# Nanobody substitutions against a bacterial fimbrial protein

The target is a bacterial fimbrial protein.

Target sequence: SLEAVNFSIGIKECPEGINKVSYLLTPNTEIVDGARSVVALDAASSAKGVGLQLLDESANPVALNKTIVFDGYDKAGGDFNIPLKAAYHQTAAVIEPGTANSSVTVVMSYE

Starting nanobody, numbered sequentially rather than by an antibody scheme: EVQLVESGGGLVQAGGSLRLSCVASGIRIKDSEMAWYRQPPGNERDWVATINPDNTYYADSVKGRFTVSRDNAKNTLYLQMNSLEPEDTATYYCWDNDSQIWGQGTLVTVSS

Backbone model:
């Protein structure tokens, strides 16, 4: 992977009594390397030979299309951030520079 | 416990064909997102193809030559490899997204 950029999923005003918070990353583009959590850039992007890799806080690939329990959840409720990282990942022998955008849908589950 | 067992590898001449199999147990492949990877000698493991319930996807280097498919009754994932080239020489692995489990691999050698 190239240099990773931090981002987070913010959760506000989580009520008390929730035992478990989970998230599901559903790519809006094709998966090009599932074991490394790499997805294609969107059709409007002009860059070639790269995809977007989704990582957890420790820089490990975050499984796509799989519900993941957020370990940092405090049962008292309140506000939380799920820290994640994104990085460009080479998918072909030759990279062509350009715009490089993608999107992933986040589905939250509360139990 | 989830297990994946690849087979069908061997020695083939350039231009030839092989069909690899990955027999799964402990999961139902019809609902799964699964993939084929390959590791050329002395190199990292490279993505080859992905299959999920709706779609298939291929690395550029194999597009048009390789086809991933499955037989739900046999719980088996396949990789049909046509027009093989020496650069396709590698140990081929299947992988399951939900379990994050790899098979032990099957060796494909393509001679010129």
């Amino acid at each position: 992977s190239l240099e990773a950029v931090n981002f987070s999923i913010g959760i506000k005003e989580c009520p008390e009594g929730i035992n478990k918070v989970s998230y599901l990353l559903t790519p809006n583009t094709e998966i090009v390397d599932g074991a490394r959590s790499v997805v294609a850039l969107d059709a409007a992007s002009s860059a070639k030979g790269v995809g977007l890799q989704l990582l957890d806080e420790s820089a490990n690939p975050v499984a796509l299309n799989k519900t993941i329990v957020f370990d940092g959840y405090d049962k008292a409720g309140g506000d939380f951030n799920i820290p994640l990282k994104a990085a460009y990942h080479q998918t072909a022998a030759v990279i062509e520079p350009g715009t490089a955008n993608s999107s992933v849908t986040v589905v939250m589950s509360y139990e | 416990e989830v297990q994946l067992v690849e087979s069908g590898g061997g020695l083939v001449q350039a231009g030839g064909s092989l069909r690899l199999s990955c027999v799964a147990s402990g999961i139902r492949i019809k609902d799964s997102e699964m993939a084929w990877y390959r590791q050329p000698p002395g190199n990292e493991r490279d993505w080859v193809a992905t299959i999920n319930p709706d779609n298939t996807y291929y690395a550029d280097s194999v597009k048009g030559r390789f086809t991933v498919s499955r037989d739900n009754a046999k719980n088996t994932l396949y990789l049909q490899m046509n027009s093989l080239e020496p650069e396709d020489t590698a140990t081929y692995y299947c992988w399951d997204n939900d379990s994050q489990i790899w098979g032990q691999g099957t060796l494909v050698t393509v001679s010129s």

All structures and binding effects here are computed predictions, not laboratory measurements.

## CDR3 and the target's G34, A35, L64 and K66

The first mutant combines W95→F and D98→E. W95 rests on target G34 and A35, while D98's backbone hydrogen-bonds to target K66. Predicted binding is far weaker, with no reliable pose. Phenylalanine may cover that small-residue patch too poorly, though either substitution could be responsible.

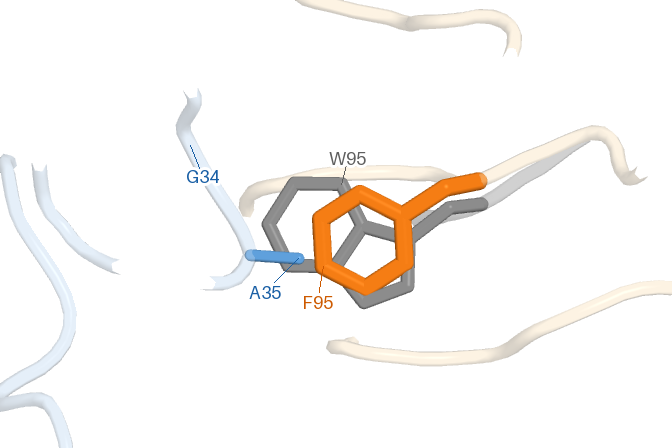
W95→F beside target G34 and A35, with the old side chain gray, the new one orange and target residues blue. The close-ups each come from a single predicted structure, whose polar contacts are dashed; the text counts only contacts that most of the models share.

Next come W95→L, N97→L and D98→Y, where N97 hydrogen-bonds to the backbone of target L64. Again predicted binding falls steeply, and the model cannot place the nanobody. Leucine offers neither tryptophan's flat face nor asparagine's polar amide, so both losses may matter.

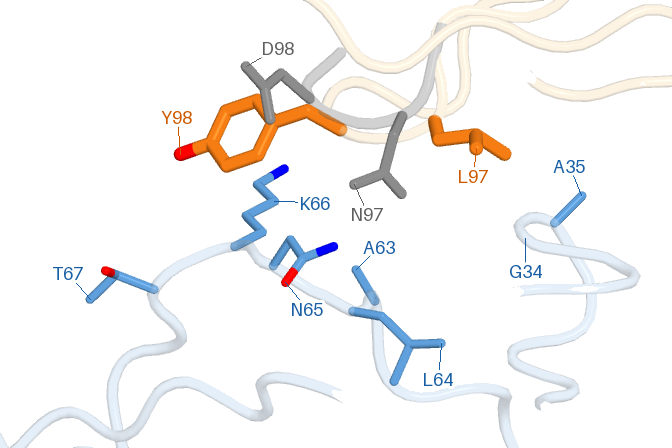
N97→L and D98→Y, overlaid on the earlier pose, near target L64, N65 and K66.

## CDR1, CDR2 and CDR3 around target E30, I31 and N65

E33→Y replaces a hydrogen-bond partner of target N65, and T50→Q a residue that only grazes target I31. Predicted binding is stronger, making this the current lead. Y33 lies against N65 and Q50 against I31, so added contact surface plausibly outweighs the lost bond.

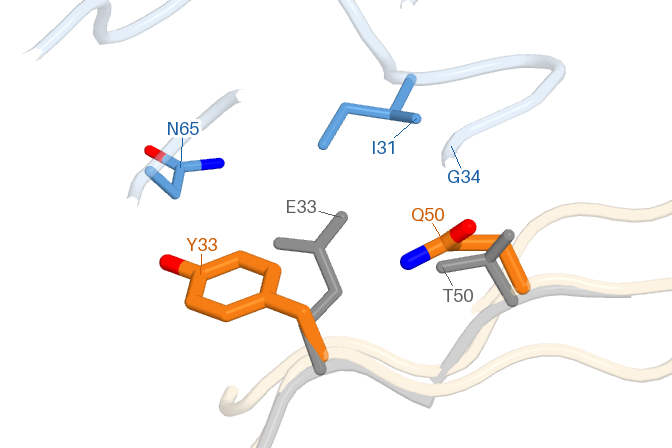
E33→Y and T50→Q with target I31, G34 and N65.

The following mutant carries Y57→F, N97→W and Q100→W. Y57 leans on target E30, N97 bonds to target L64, and Q100 brushes target A63 and K66. Predicted binding is much weaker, and no trustworthy pose emerges. The new tryptophans may crowd CDR3, besides removing N97's amide.

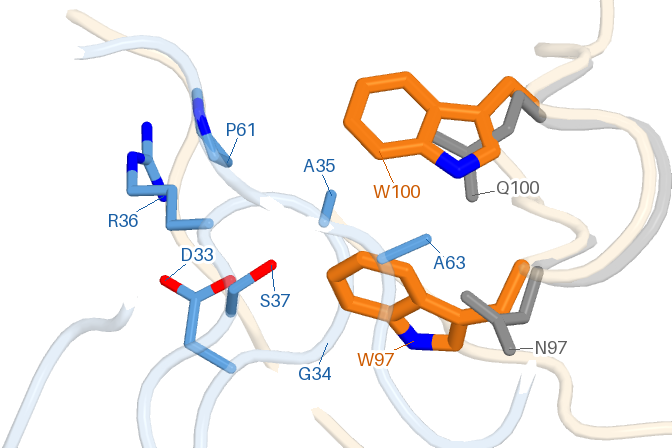
N97→W and Q100→W, overlaid on the earlier pose, near target G34, A35 and A63.

Y33→I, Y57→G and N97→S alter the contacts with target N65, E30 and L64, respectively. The result is far weaker predicted binding. I33 only skims target I31 and N65, G57 loses contact, and S97 hardly reaches L64. Q50 gains a bond to the I31 backbone, but the smaller side chains apparently give up too much.

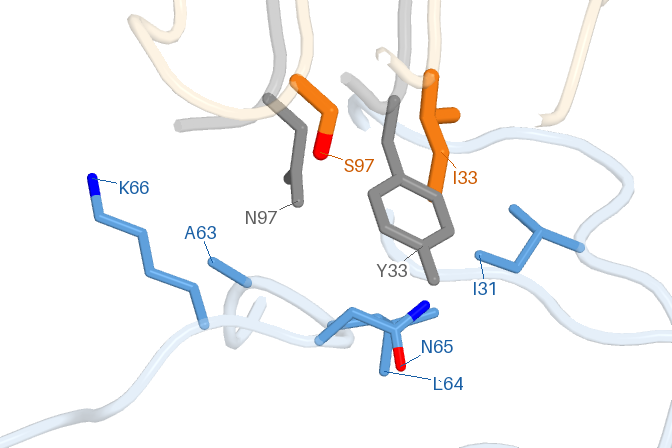
N97→S and Y33→I with target I31, L64 and N65.

Y33→R, Y57→N and D98→G change the residues touching target N65, E30 and K66. Predicted binding weakens. The nanobody sits differently, with R33 bonding to the target backbone at N28, N57 doing so at T29 and I31, and G98 making no lasting contact. New hydrogen bonds in a shifted pose seem not to replace the original fit.

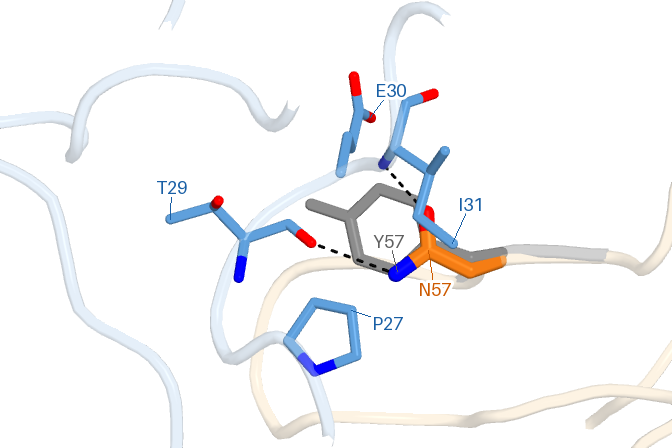
Y57→N near target T29, E30 and I31, with the old binder overlaid on the new pose.

Y33→H and N97→D again address the contacts with target N65 and L64. Predicted binding drops sharply, leaving the pose uncertain. Aspartate matches asparagine in size but cannot donate a hydrogen bond, which would matter if N97's partner is a backbone carbonyl.

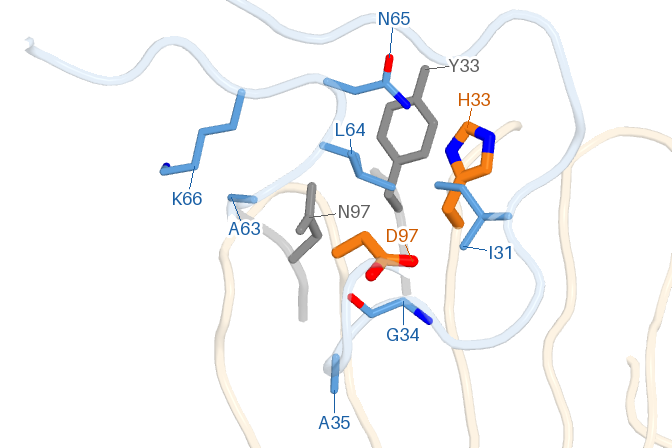
N97→D and Y33→H with target I31, L64 and N65.

Y33→F, Y57→W and D98→E revisit the residues facing target N65, E30 and K66. Predicted binding is essentially unchanged, so the current lead stays. F33 touches target I31 and N65, W57 spreads over E30, V32 and A40, and E98 adds a salt bridge to K66. Binder W47, Q50 and N52 also gain bonds to the target backbone. These gains leave the tie unexplained, but tolerance of E98 points to W95→F as the first mutant's problem.

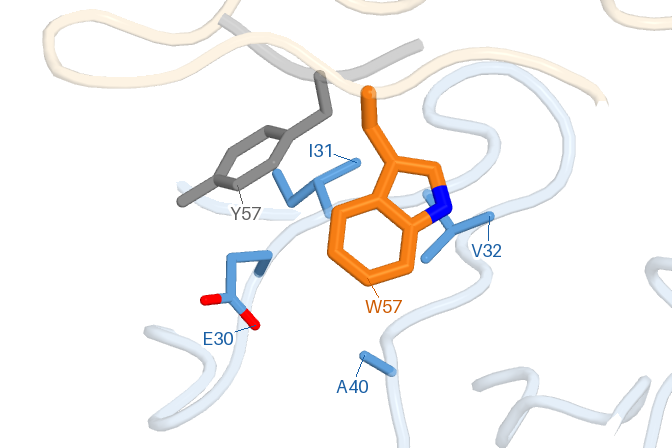
Y57→W with target E30, I31, V32 and A40.

Another mutant joins Y57→I, D98→E and S99→G. Y57 and D98 meet target E30 and K66, while S99 has no persistent contact. Stronger predicted binding makes this the current lead. I57 still touches E30, G99 stays clear, and E98 keeps the backbone bond while bridging to K66, probably thanks to its longer reach. Y33 adds contact with target I31 and a bond to N65, and W47 bonds to the target's V32 backbone. No substitution can be credited alone.

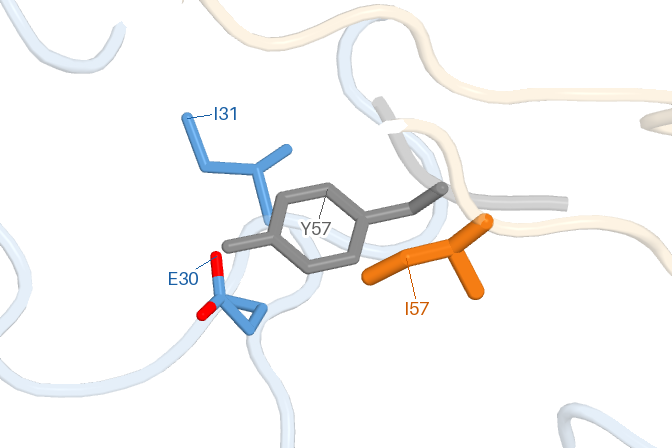
Y57→I with target E30 and I31.

## The contacts at target I31, G34 and A35

Y33→R and W95→T replace the rings lying against target I31 and N65, and against G34 and A35. Predicted binding is far weaker, without a dependable pose. Threonine probably leaves much of W95's space empty, and flexible arginine may fit less well than tyrosine.

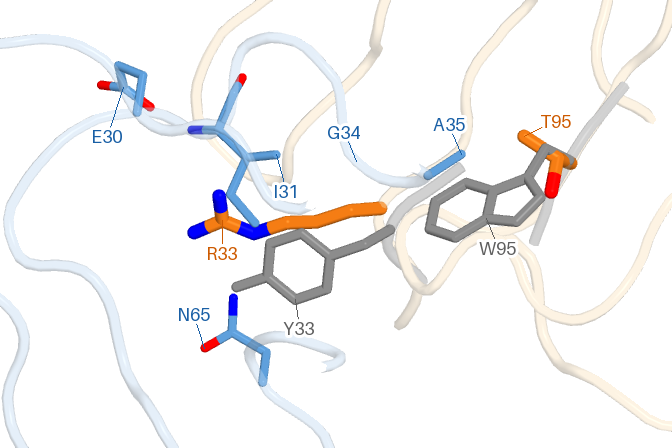
Y33→R and W95→T, overlaid on the earlier pose, near target I31, G34, A35 and N65.

N52→V changes a residue that hydrogen-bonds to the target's I31 backbone, and W95→H changes the cover over G34 and A35. A large fall in predicted binding follows, with no settled placement. Valine's side chain cannot hydrogen-bond, and histidine is smaller and more polar than tryptophan. Either could explain it.

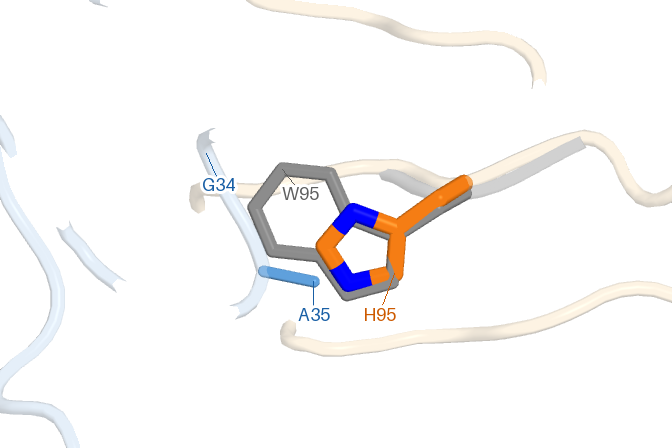
W95→H, overlaid on the earlier pose, beside target G34 and A35.

Y33→R and N52→D together alter both residues' contacts with target I31, plus Y33's bond to N65. Predicted binding is much weaker, and the pose is unresolved. D52 would lose the amide donor and put negative charge near target E30.

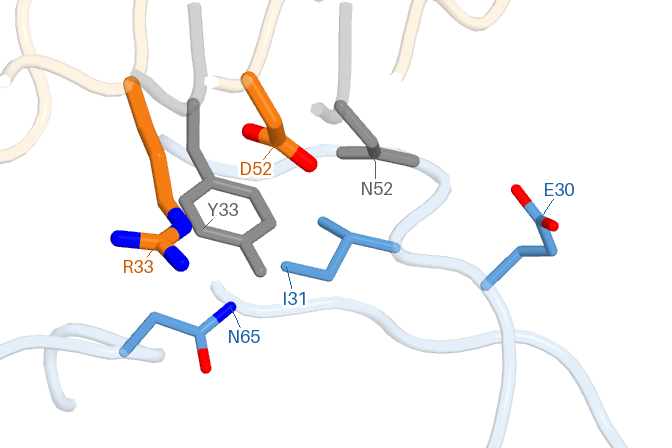
Y33→R and N52→D with target E30, I31 and N65.

N52→Y and N97→T replace the asparagines bonded to the target backbone at I31 and L64. Predicted binding declines heavily, with no credible complex. Both replacements carry hydroxyls, but presumably not where the amides sat.

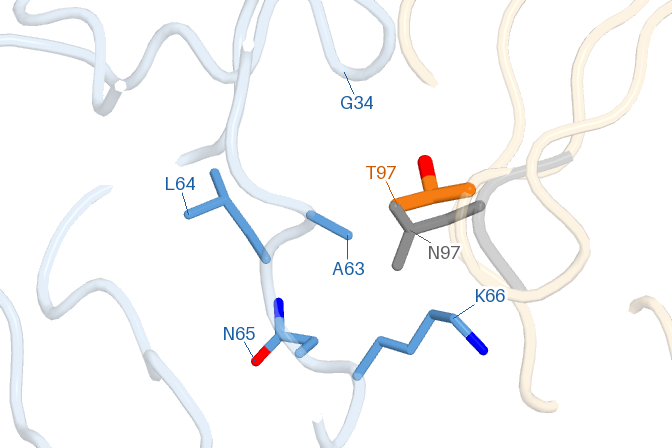
N97→T, overlaid on the earlier pose, near target A63, L64 and N65.

Y33→Q and N52→S change the same pair that contacts target I31, with Y33 also bonded to N65. Predicted binding comes out weaker. Q33 keeps the N65 bond but loses I31, and S52 seems too short to engage. Q50 also loses its contacts with target V32 and G34, and E98 its salt bridge, suggesting a broader loosening.

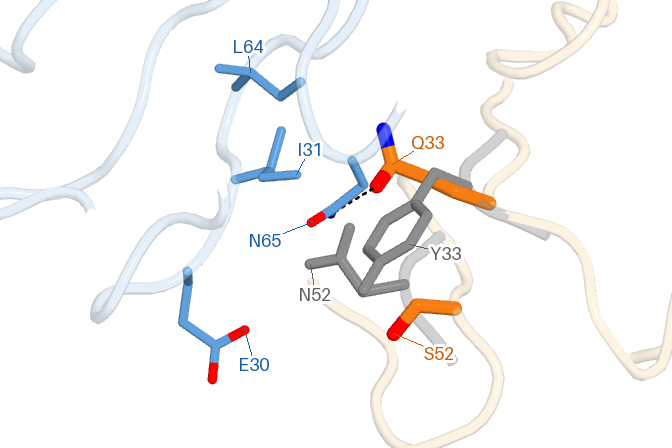
Y33→Q and N52→S with target E30, I31 and N65.

## CDR2 and CDR1 along target E30 to G34

Q50→T restores the starting residue, alongside N55→K. Q50 touches target I31 and V32 and bonds to the G34 backbone, while N55 grazes E30. Predicted binding is stronger, and this becomes the current lead. T50 touches I31 and bonds to the V32 backbone, and both K55 and N52 settle against E30, although Y33 loses its N65 bond. Lysine's charge may suit E30, but no salt bridge appears.

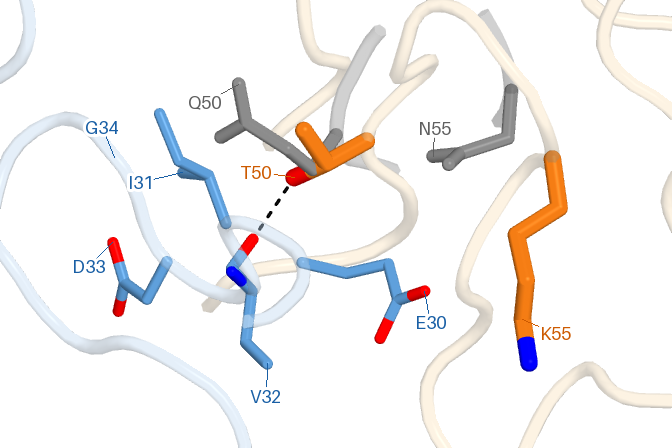
Q50→T and N55→K with target E30, I31, V32 and G34.

Y33→Q and K55→S replace residues resting on target I31 and E30. Predicted binding is weaker. Q33 still touches I31 and S55 hydrogen-bonds to E30, but T50 loses I31 and N52 loses E30. Close packing here may be worth more than the new bond.

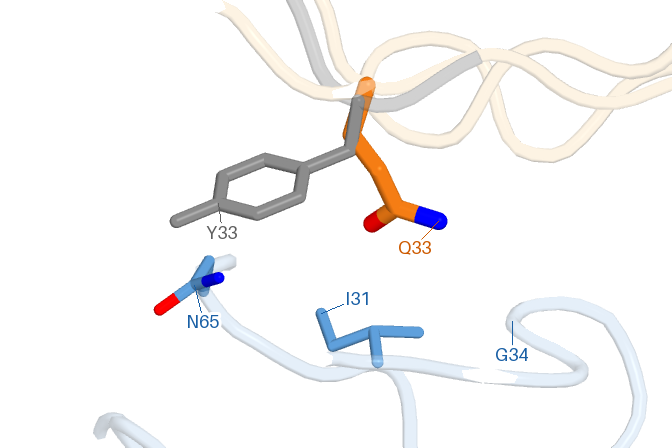
Y33→Q with target I31, G34 and N65.

## The whole interface

The best design carries E33→Y, N55→K, Y57→I, D98→E and S99→G. Its modelled interface is confident, and predicted binding is far stronger than at the start.

Final sequence: EVQLVESGGGLVQAGGSLRLSCVASGIRIKDSYMAWYRQPPGNERDWVATINPDKTIYADSVKGRFTVSRDNAKNTLYLQMNSLEPEDTATYYCWDNEGQIWGQGTLVTVSS

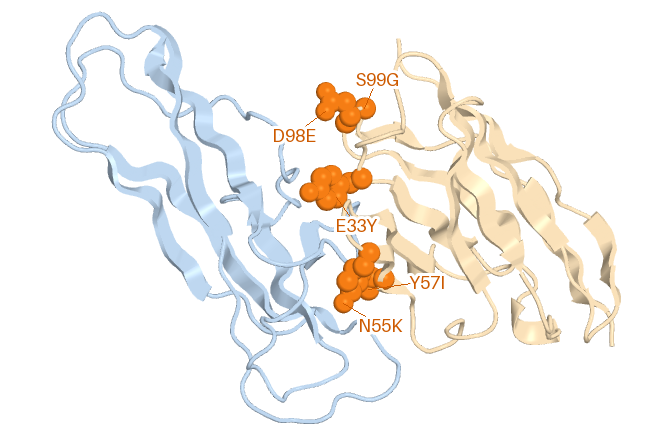
The final complex, with the target pale blue, the binder pale orange and changed side chains as orange spheres.

The predictions favor a binder that grips the target's E30–R36 loop and A63–K66 stretch. Framework residues Y37, R45, W47 and W102 contact the first loop, though none was varied.

They favor tryptophan at binder position 95, over target G34 and A35, and asparagines at 52 and 97, bonding to the target backbone at I31 and L64. Every mutant changing these has weaker predicted binding, although always with other substitutions present.

Around target E30 to V32, the preferred combination is an aromatic at 33, threonine at 50, lysine at 55 and a hydrophobic residue at 57. Glutamate at 98 suits target K66. The predictions argue against shrinking W95, replacing either asparagine even with aspartate, putting arginine or glutamine at 33, or trading close packing for extra hydrogen bonds.